Variants of a minibinder against a Bacteroidota ATPase

Our target is an ATPase from Bacteroidota, or possibly one domain of it: MSKALILEYLYNVEAVKIWTALTDNNEIKKWFFQLKDFKPKIGYKFDFSGGPEQGPHYLHLCEITELVEGRKLAYTWRYDGYPGNSEVCWELFEKAGQTRVVITHTGLETFSENGENFSKGSFKAGWTYFLSNALKNYLANKQ

We start from this 70-residue minibinder: RKEELMSPAAKEAFAEIKAADPDAELESILRIRDEETGEVYYHFFFKGKGSPVTVVVWEEDGEDYYRIEN

Predicted complex (target, then binder):
């Protein structure tokens, strides 16, 4: 049973606005990564290059595994040319116009041979940035 | 509700932040949990008139620790 890294953050934004930010590629590219396309459909495969601005970039290979409209989006998360596979799950819990967003990332241990840029610490830092900075600021400006 | 999530260590840090910037308020909380190690980290983000301030809180060996980041 794979152990997870779990991050959660509370946004003062309705879930539908966050859901659109997660699933509409015109929005995804404004705060997340540059995907060529994205369709919220189980089995849909997408990829993107990501990494530090002044360092190595890695080709991410993903496939949507779960989808509950407005509430849950999960996809596999692995790297071209590297062993290992993981899964990222986004969950949205709305109450009183606020939305708690939970990221659950499982299978990070399968990257253990891939080097420091694939460490759990690197993923903690990356998800922290996306939740507390990139997505936060995108949602604040979108209002 | 945000006050309900604030640990004793975070409350101490908040008092120090408020003393330096009376307009400072807790803006948001990020919780990070690692199921492999059992570690739990809270990031409390404060906003006031000065630069944003983050308090990171965690527990080690039954003791609460915090770090203030500017």
């Amino acid at each position: 049973m794979s152990k997870a890294l779990i991050l959660e953050y509370l946004y003062n934004v309705e879930a539908v606005k966050i859901w659109t930010a997660l699933t509409d590629n015109n929005e995804i590219k404004k705060w997340f990564f540059q995907l060529k396309d994205f369709k919220p459909k189980i089995g849909y495969k997408f990829d993107f290059s990501g990494g530090p601005e002044q360092g190595p970039h890695y080709l991410h290979l993903c496939e949507i595994t779960e989808l509950v409209e407005g509430r849950k989006l999960a996809y596999t998360w692995r790297y071209d040319g590297y062993p290992g596979n993981s899964e990222v799950c986004w969950e949205l819990f709305e109450k009183a116009g606020q939305t708690r967003v939970v990221i659950t990332h499982t299978g990070l241990e399968t990257f253990s041979e891939n080097g420091e840029n694939f460490s759990k610490g690197s993923f903690k830092a990356g998800w922290t940035y996306f939740l507390s900075n990139a997505l936060k600021n995108y949602l604040a400006n979108k209002q | 509700r945000k006050e309900e999530l604030m640990s004793p260590a975070a409350k101490e840090a908040f008092a120090e932040i408020k003393a330096a910037d009376p307009d400072a308020e807790l803006e948001s909380i990020l919780r990070i949990r690692d199921e492999e190690t059992g570690e739990v980290y809270y990031h409390f983000f404060f906003k006031g008139k000065g630069s944003p301030v983050t308090v990171v809180v965690w527990e080690e060996d039954g003791e609460d620790y915090y770090r203030i980041e500017n």

Every structure and outcome here comes from a prediction of the interface, and none from a measurement.

Round 1 is I17L/E27D/L30M. After these mutations, the binder is predicted to hold on to the target about as tightly as the starting design, which remains the parent, our best design so far. In the binder's first strand, L30 rests against target L7, Y9 and T128, and methionine trades L7 for L131 and S132. D27 keeps the salt bridge to target K136, while helix position 17 makes no lasting contact either way. Together, these conservative swaps seem to be tolerated.

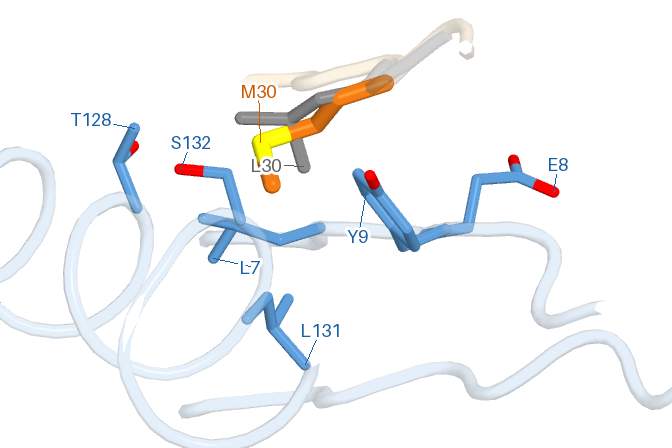
L30M among target L7, E8, Y9, T128, L131 and S132, with the old side chain gray, the new one orange and target residues blue. Dashes in these pictures mark polar contacts in a single prediction; the text goes by what most predictions agree on, which may be fewer bonds.

Round 2 is E39R, in the binder's second strand. According to the model, it probably boosts affinity, and it joins the parent. The contacts don't explain why: glutamate only grazes target K124, and arginine has no steady partner. We might suspect a longer-range effect of charge, but that is a guess.

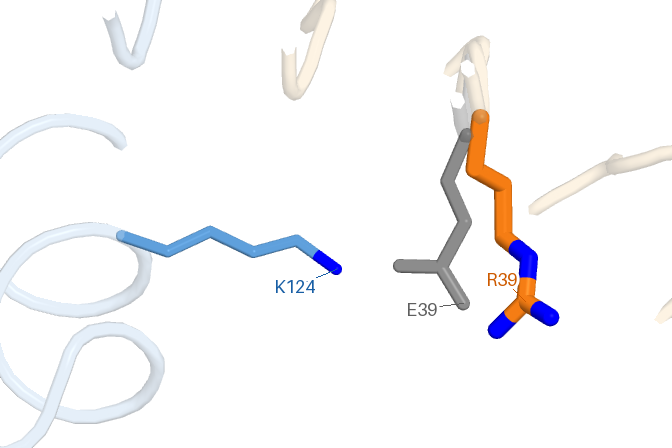
E39R beside target K124.

In round 3 we examine R31P. Predicted binding is greatly diminished by it. The parent's R31 forms a backbone hydrogen bond and a salt bridge with target E8, whereas the variant cannot be placed on the target with confidence. Proline has no amide hydrogen and fits strands poorly, so it probably disrupts the backbone pairing as well as removing the charge.

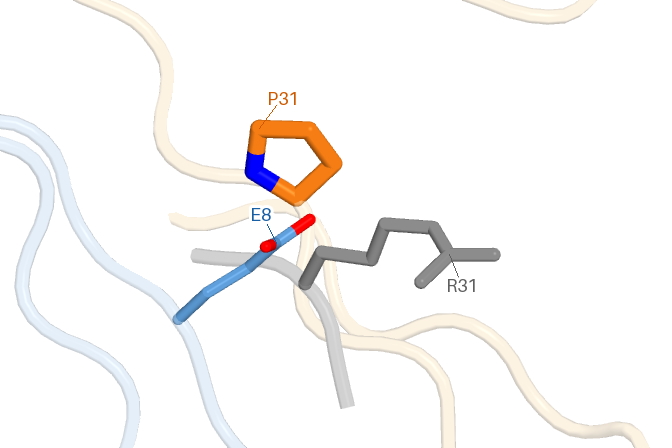
R31P laid onto the parent's pose, with target E8.

Round 4 sets E35L against the parent, and the prediction comes out about even. In this binder loop, glutamate touches target K3, A4 and I6. Leucine gives up K3 and a side-chain hydrogen bond to A4, but keeps the backbone bond and the packing against A4 and I6. Next door, binder D34 picks up target L5.

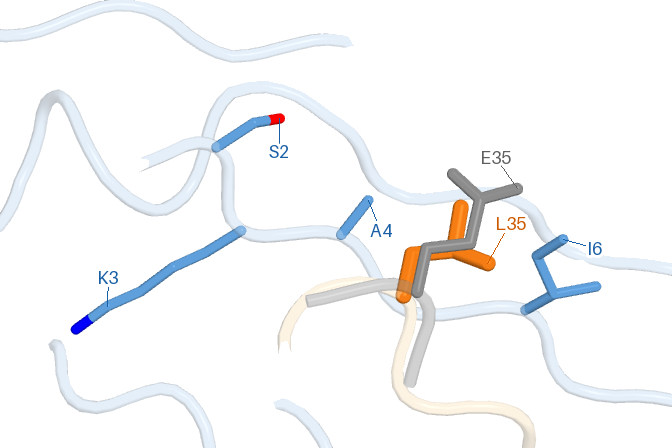
E35L with target S2, K3, A4 and I6.

Round 5 is E35Q. After it, the modelled grip is about as tight as the parent's. Glutamine reproduces glutamate's contacts with target K3, A4 and I6. Taken with leucine, this suggests that the negative charge matters little here. We keep E35.

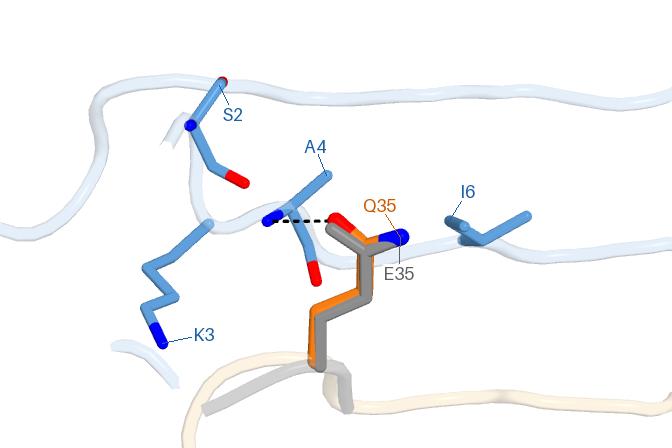
E35Q with target S2, K3, A4 and I6.

Round 6 is L30Y. Per the model, it probably lowers affinity a great deal. In the current parent, leucine nestles among target L7, Y9, T128 and L131, a largely nonpolar patch. With tyrosine no reliable complex emerges, perhaps because the rigid ring cannot fit that space.

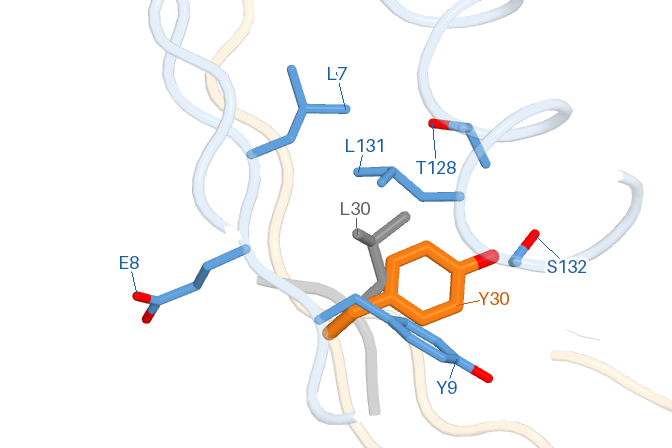
L30Y laid onto the parent's pose, with target L7, E8, Y9, T128, L131 and S132.

In round 7 we look at L30R. Computed binding falls far below the parent's, and the model settles on no convincing arrangement. We have no new contacts to read, but arginine would bring a charge into leucine's nonpolar surroundings, and taking a charge out of water is costly.

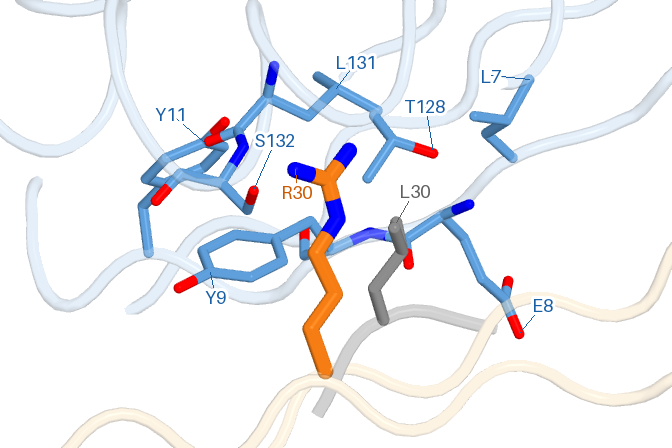
L30R laid onto the parent's pose, with target L7, E8, Y9, Y11, T128, L131 and S132.

Round 8 compares F45V with the parent, and the prediction is worse. From the binder's second strand, phenylalanine reaches target Y9 and S132, while valine makes no lasting contact. Both are hydrophobic, so the likely difference is reach: valine is too short to span the gap.

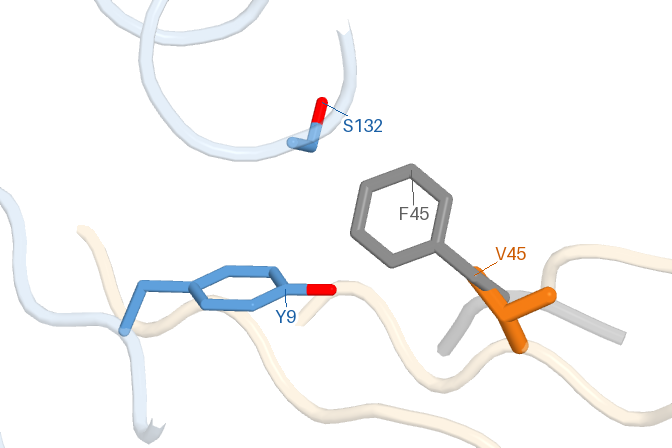
F45V with target Y9 and S132.

Round 9 is L30K. After this mutation, the binder is expected to hold on far more loosely than the parent, and its placement becomes uncertain. As with arginine, a charged tip seems a poor substitute for leucine against target L7, Y9, T128 and L131.

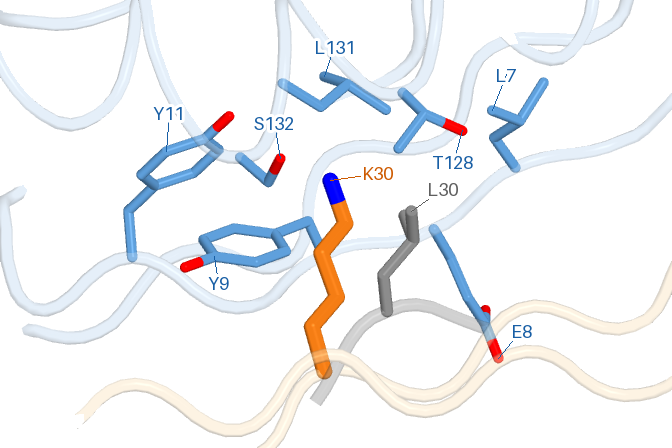
L30K laid onto the parent's pose, with target L7, E8, Y9, Y11, T128, L131 and S132.

Round 10 is I29R/R31Y/R33W, all in the binder's first strand. The model says this probably lowers affinity sharply. Y31 keeps the backbone bond to target E8 but loses arginine's packing and salt bridge there. W33 meets target I6 much as arginine does, and position 29 still only brushes target E8 and Y9. The lost salt bridge is a plausible cause, though we cannot single out one mutation of the three.

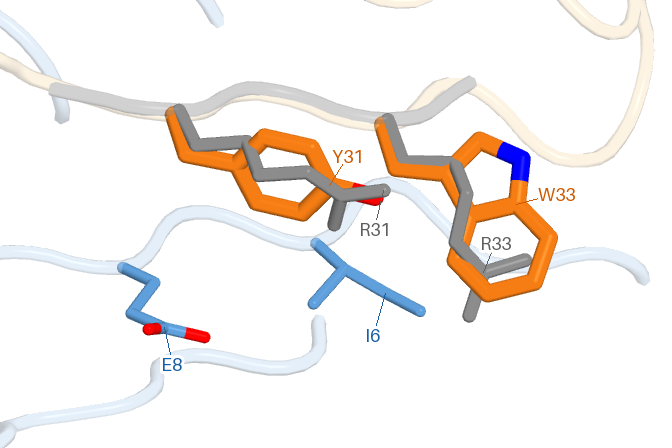
R33W and R31Y with target I6 and E8.

In round 11 we examine D34H, at the end of that strand. Predicted binding is diminished by it. Aspartate forms a salt bridge with target K120, whereas histidine, which is mostly neutral, simply lies against target K120 and L5. Binder R1 also gains contacts with target L10 and K95, yet the charge pair appears to be worth more than this added packing.

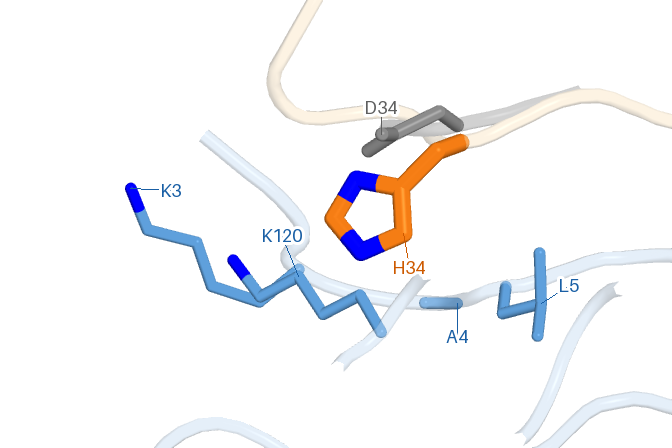
D34H with target K3, A4, L5 and K120.

Round 12 puts L30N up against the parent, and the computed result is worse. Of leucine's partners on the target, asparagine retains only Y9. Binder F45 loses its own contact with that tyrosine, although binder I32 gains target L5. Asparagine is close to leucine in size but polar, so it may fit the site while covering it poorly.

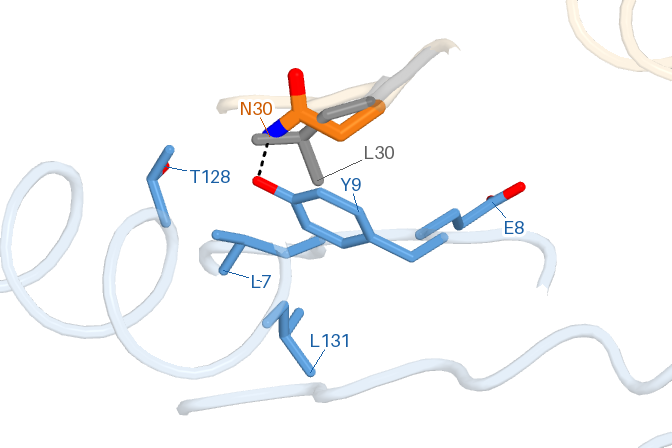
L30N with target L7, E8, Y9, T128 and L131.

Round 13 is L26I/I29G/R33S. With these changes, the predicted hold is about as tight as the parent's, so the parent stays. Binder loop position 26 has no steady contact before or after, and position 29 still only skims the target. S33 loses arginine's packing against target I6 but preserves the backbone hydrogen bond, which may be the part that counts.

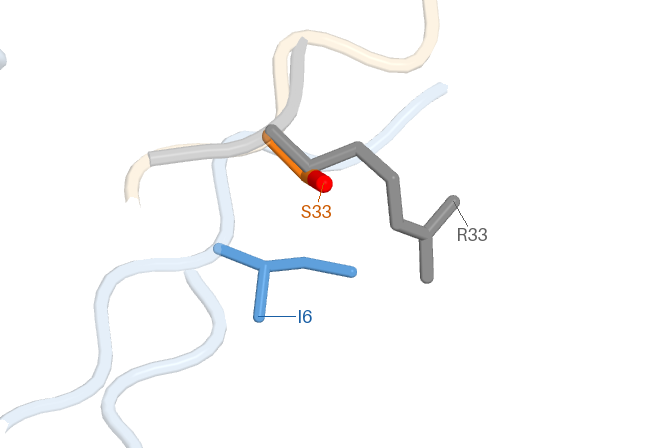
R33S with target I6.

Round 14 is L30F. By the model's account, it probably cuts affinity severely, and no trustworthy binding geometry is found. Phenylalanine is nonpolar and lacks tyrosine's hydroxyl, so their shared result points to the ring itself as a poor match for the patch around target L7 and Y9.

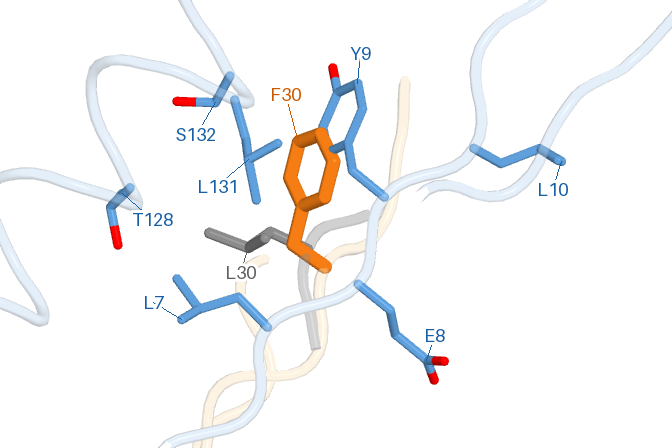
L30F laid onto the parent's pose, with target L7, E8, Y9, L10, T128, L131 and S132.

In round 15 we consider I29V. Modelled binding is essentially unaffected, and I29 stays. Both side chains suit a strand, and both make only glancing contact with target E8 and Y9, so there is presumably little to lose with one methyl group.

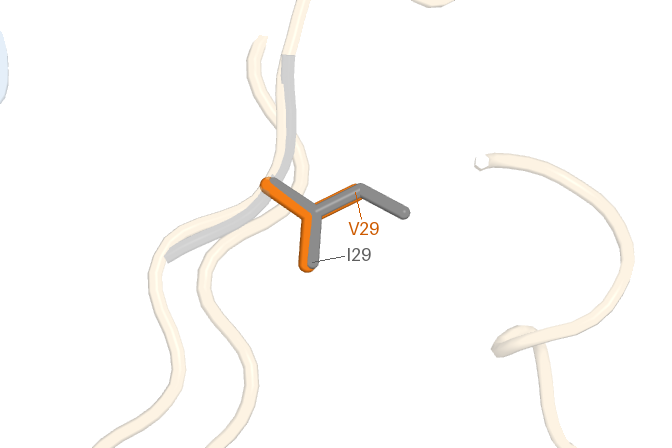
I29V, with no target residue near enough to draw.

Round 16 weighs L30W against the parent, and the prediction is far worse. Leucine's packing gives way to a complex the model cannot place reliably. Tryptophan is the largest aromatic side chain, and its result supports the idea that room here is limited.

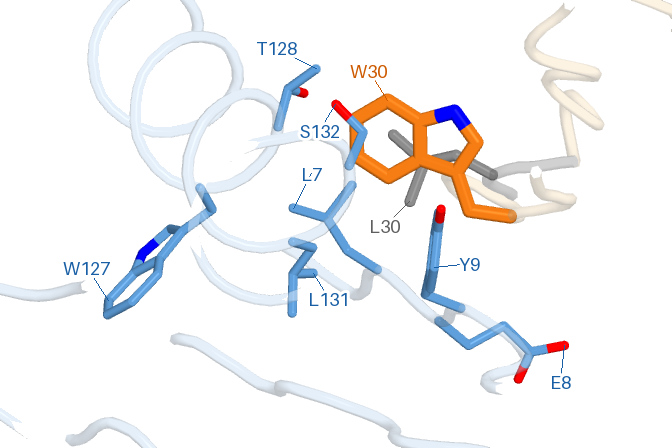
L30W with target L7, E8, Y9, W127, T128, L131 and S132.

Round 17 is Y41T, in the binder's second strand. After it, the binder is predicted to hold on more tightly than the parent, and we carry it forward. Tyrosine only leans against target K124, while threonine keeps that contact and adds a hydrogen bond. Elsewhere, binder R1 meets target L10, and binder R33 forms a salt bridge with target E8. The shorter side chain may put its hydroxyl where the lysine can use it.

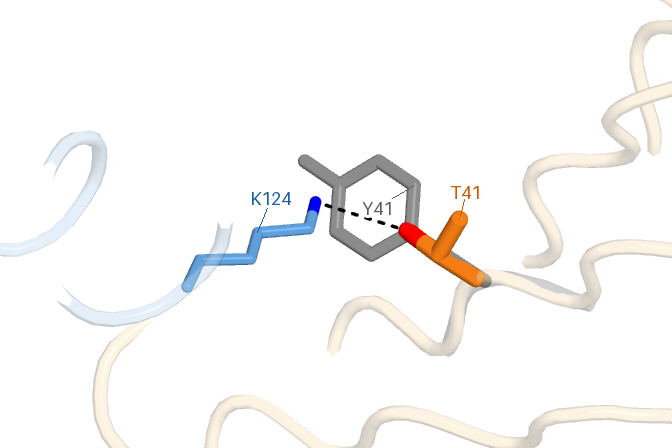
Y41T with target K124.

Round 18 is L5M/S28T/R33S. Per the model, the combination probably raises affinity, and it becomes the parent. In a binder loop, M5 settles against target E8 and R100, which leucine hardly reaches, and neighbouring E4 gains a salt bridge to target K95. T28 stays against target Y9, but its hydrogen bond moves from that residue to the backbone of target L10.

There are losses too. S33 keeps only its backbone bond to target I6, giving up packing there and the salt bridge to target E8. Binder E27 loses its bridge to target K136, and binder L30 and T41 lose packing against target L131 and K124, respectively. The gains apparently outweigh all this, but no single mutation can take the credit.

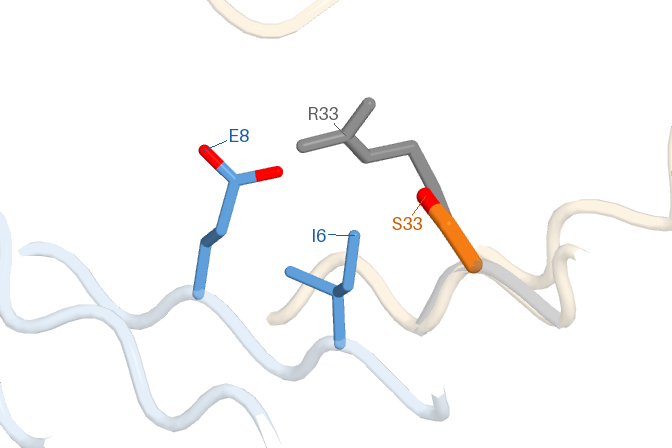
R33S with target I6 and E8.

In round 19 we examine R31W/S33H/F45W. Predicted binding is diminished, and the parent stands. W31 lies against target I6 and E8 but cannot form arginine's salt bridge, while the backbone bonds at binder positions 31 and 33 survive. W45 keeps target S132 and loses Y9, and binder M5 loses target R100. Any of these losses could contribute.

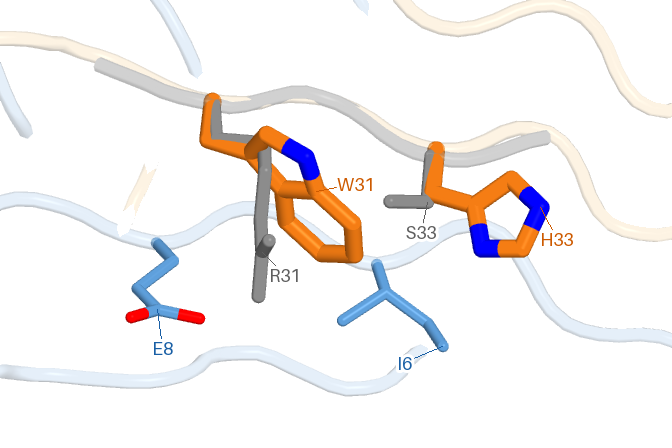
R31W and S33H with target I6 and E8.

The best design overall is therefore the one from round 18, carrying L5M/S28T/R33S/E39R/Y41T. It is predicted to bind far better than the start, and its interface is modelled with confidence.

Here is its sequence: RKEEMMSPAAKEAFAEIKAADPDAELETILRISDEETGRVTYHFFFKGKGSPVTVVVWEEDGEDYYRIEN

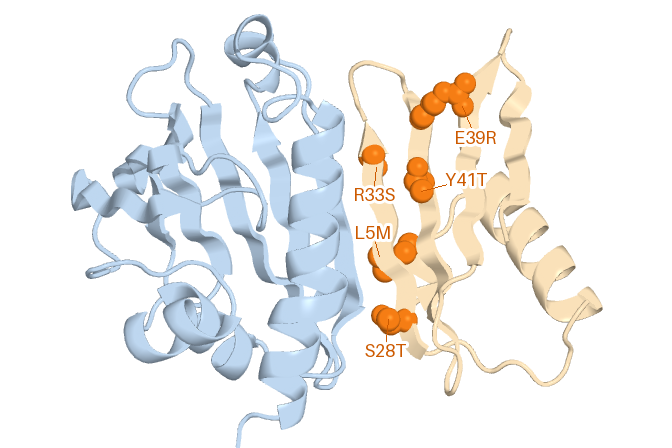
The whole final complex, with the target pale blue, the binder pale orange and the side chains that differ from the start as orange spheres.

So what does this target want? The predictions favor a binder strand and loop that pair with its backbone, with binder positions 29, 31, 33 and 35 hydrogen-bonded to target L10, E8, I6 and A4. The side chains at 29, 33 and 35 have some freedom, but position 30 is demanding. It favors a medium-sized, nonaromatic, hydrophobic residue against target L7, Y9 and T128: leucine, or perhaps methionine, seen only alongside other mutations. Nearby, binder I32 covers target L7, and phenylalanine at 45 has the reach for target Y9 and S132.

Around that core, the predictions favor complementary polar partners: arginine at binder position 31 for target E8, aspartate at 34, accompanied by E36, for target K120, and threonine at 41 for target K124. Binder M5, T28 and S33 are favored as a set, and R39 for reasons the contacts don't reveal. The things to avoid in the binder, by these predictions, are rings, positive charges or asparagine at 30, proline at 31, giving up the salt bridge at 34 and probably the one at 31, and shortening the side chain at 45.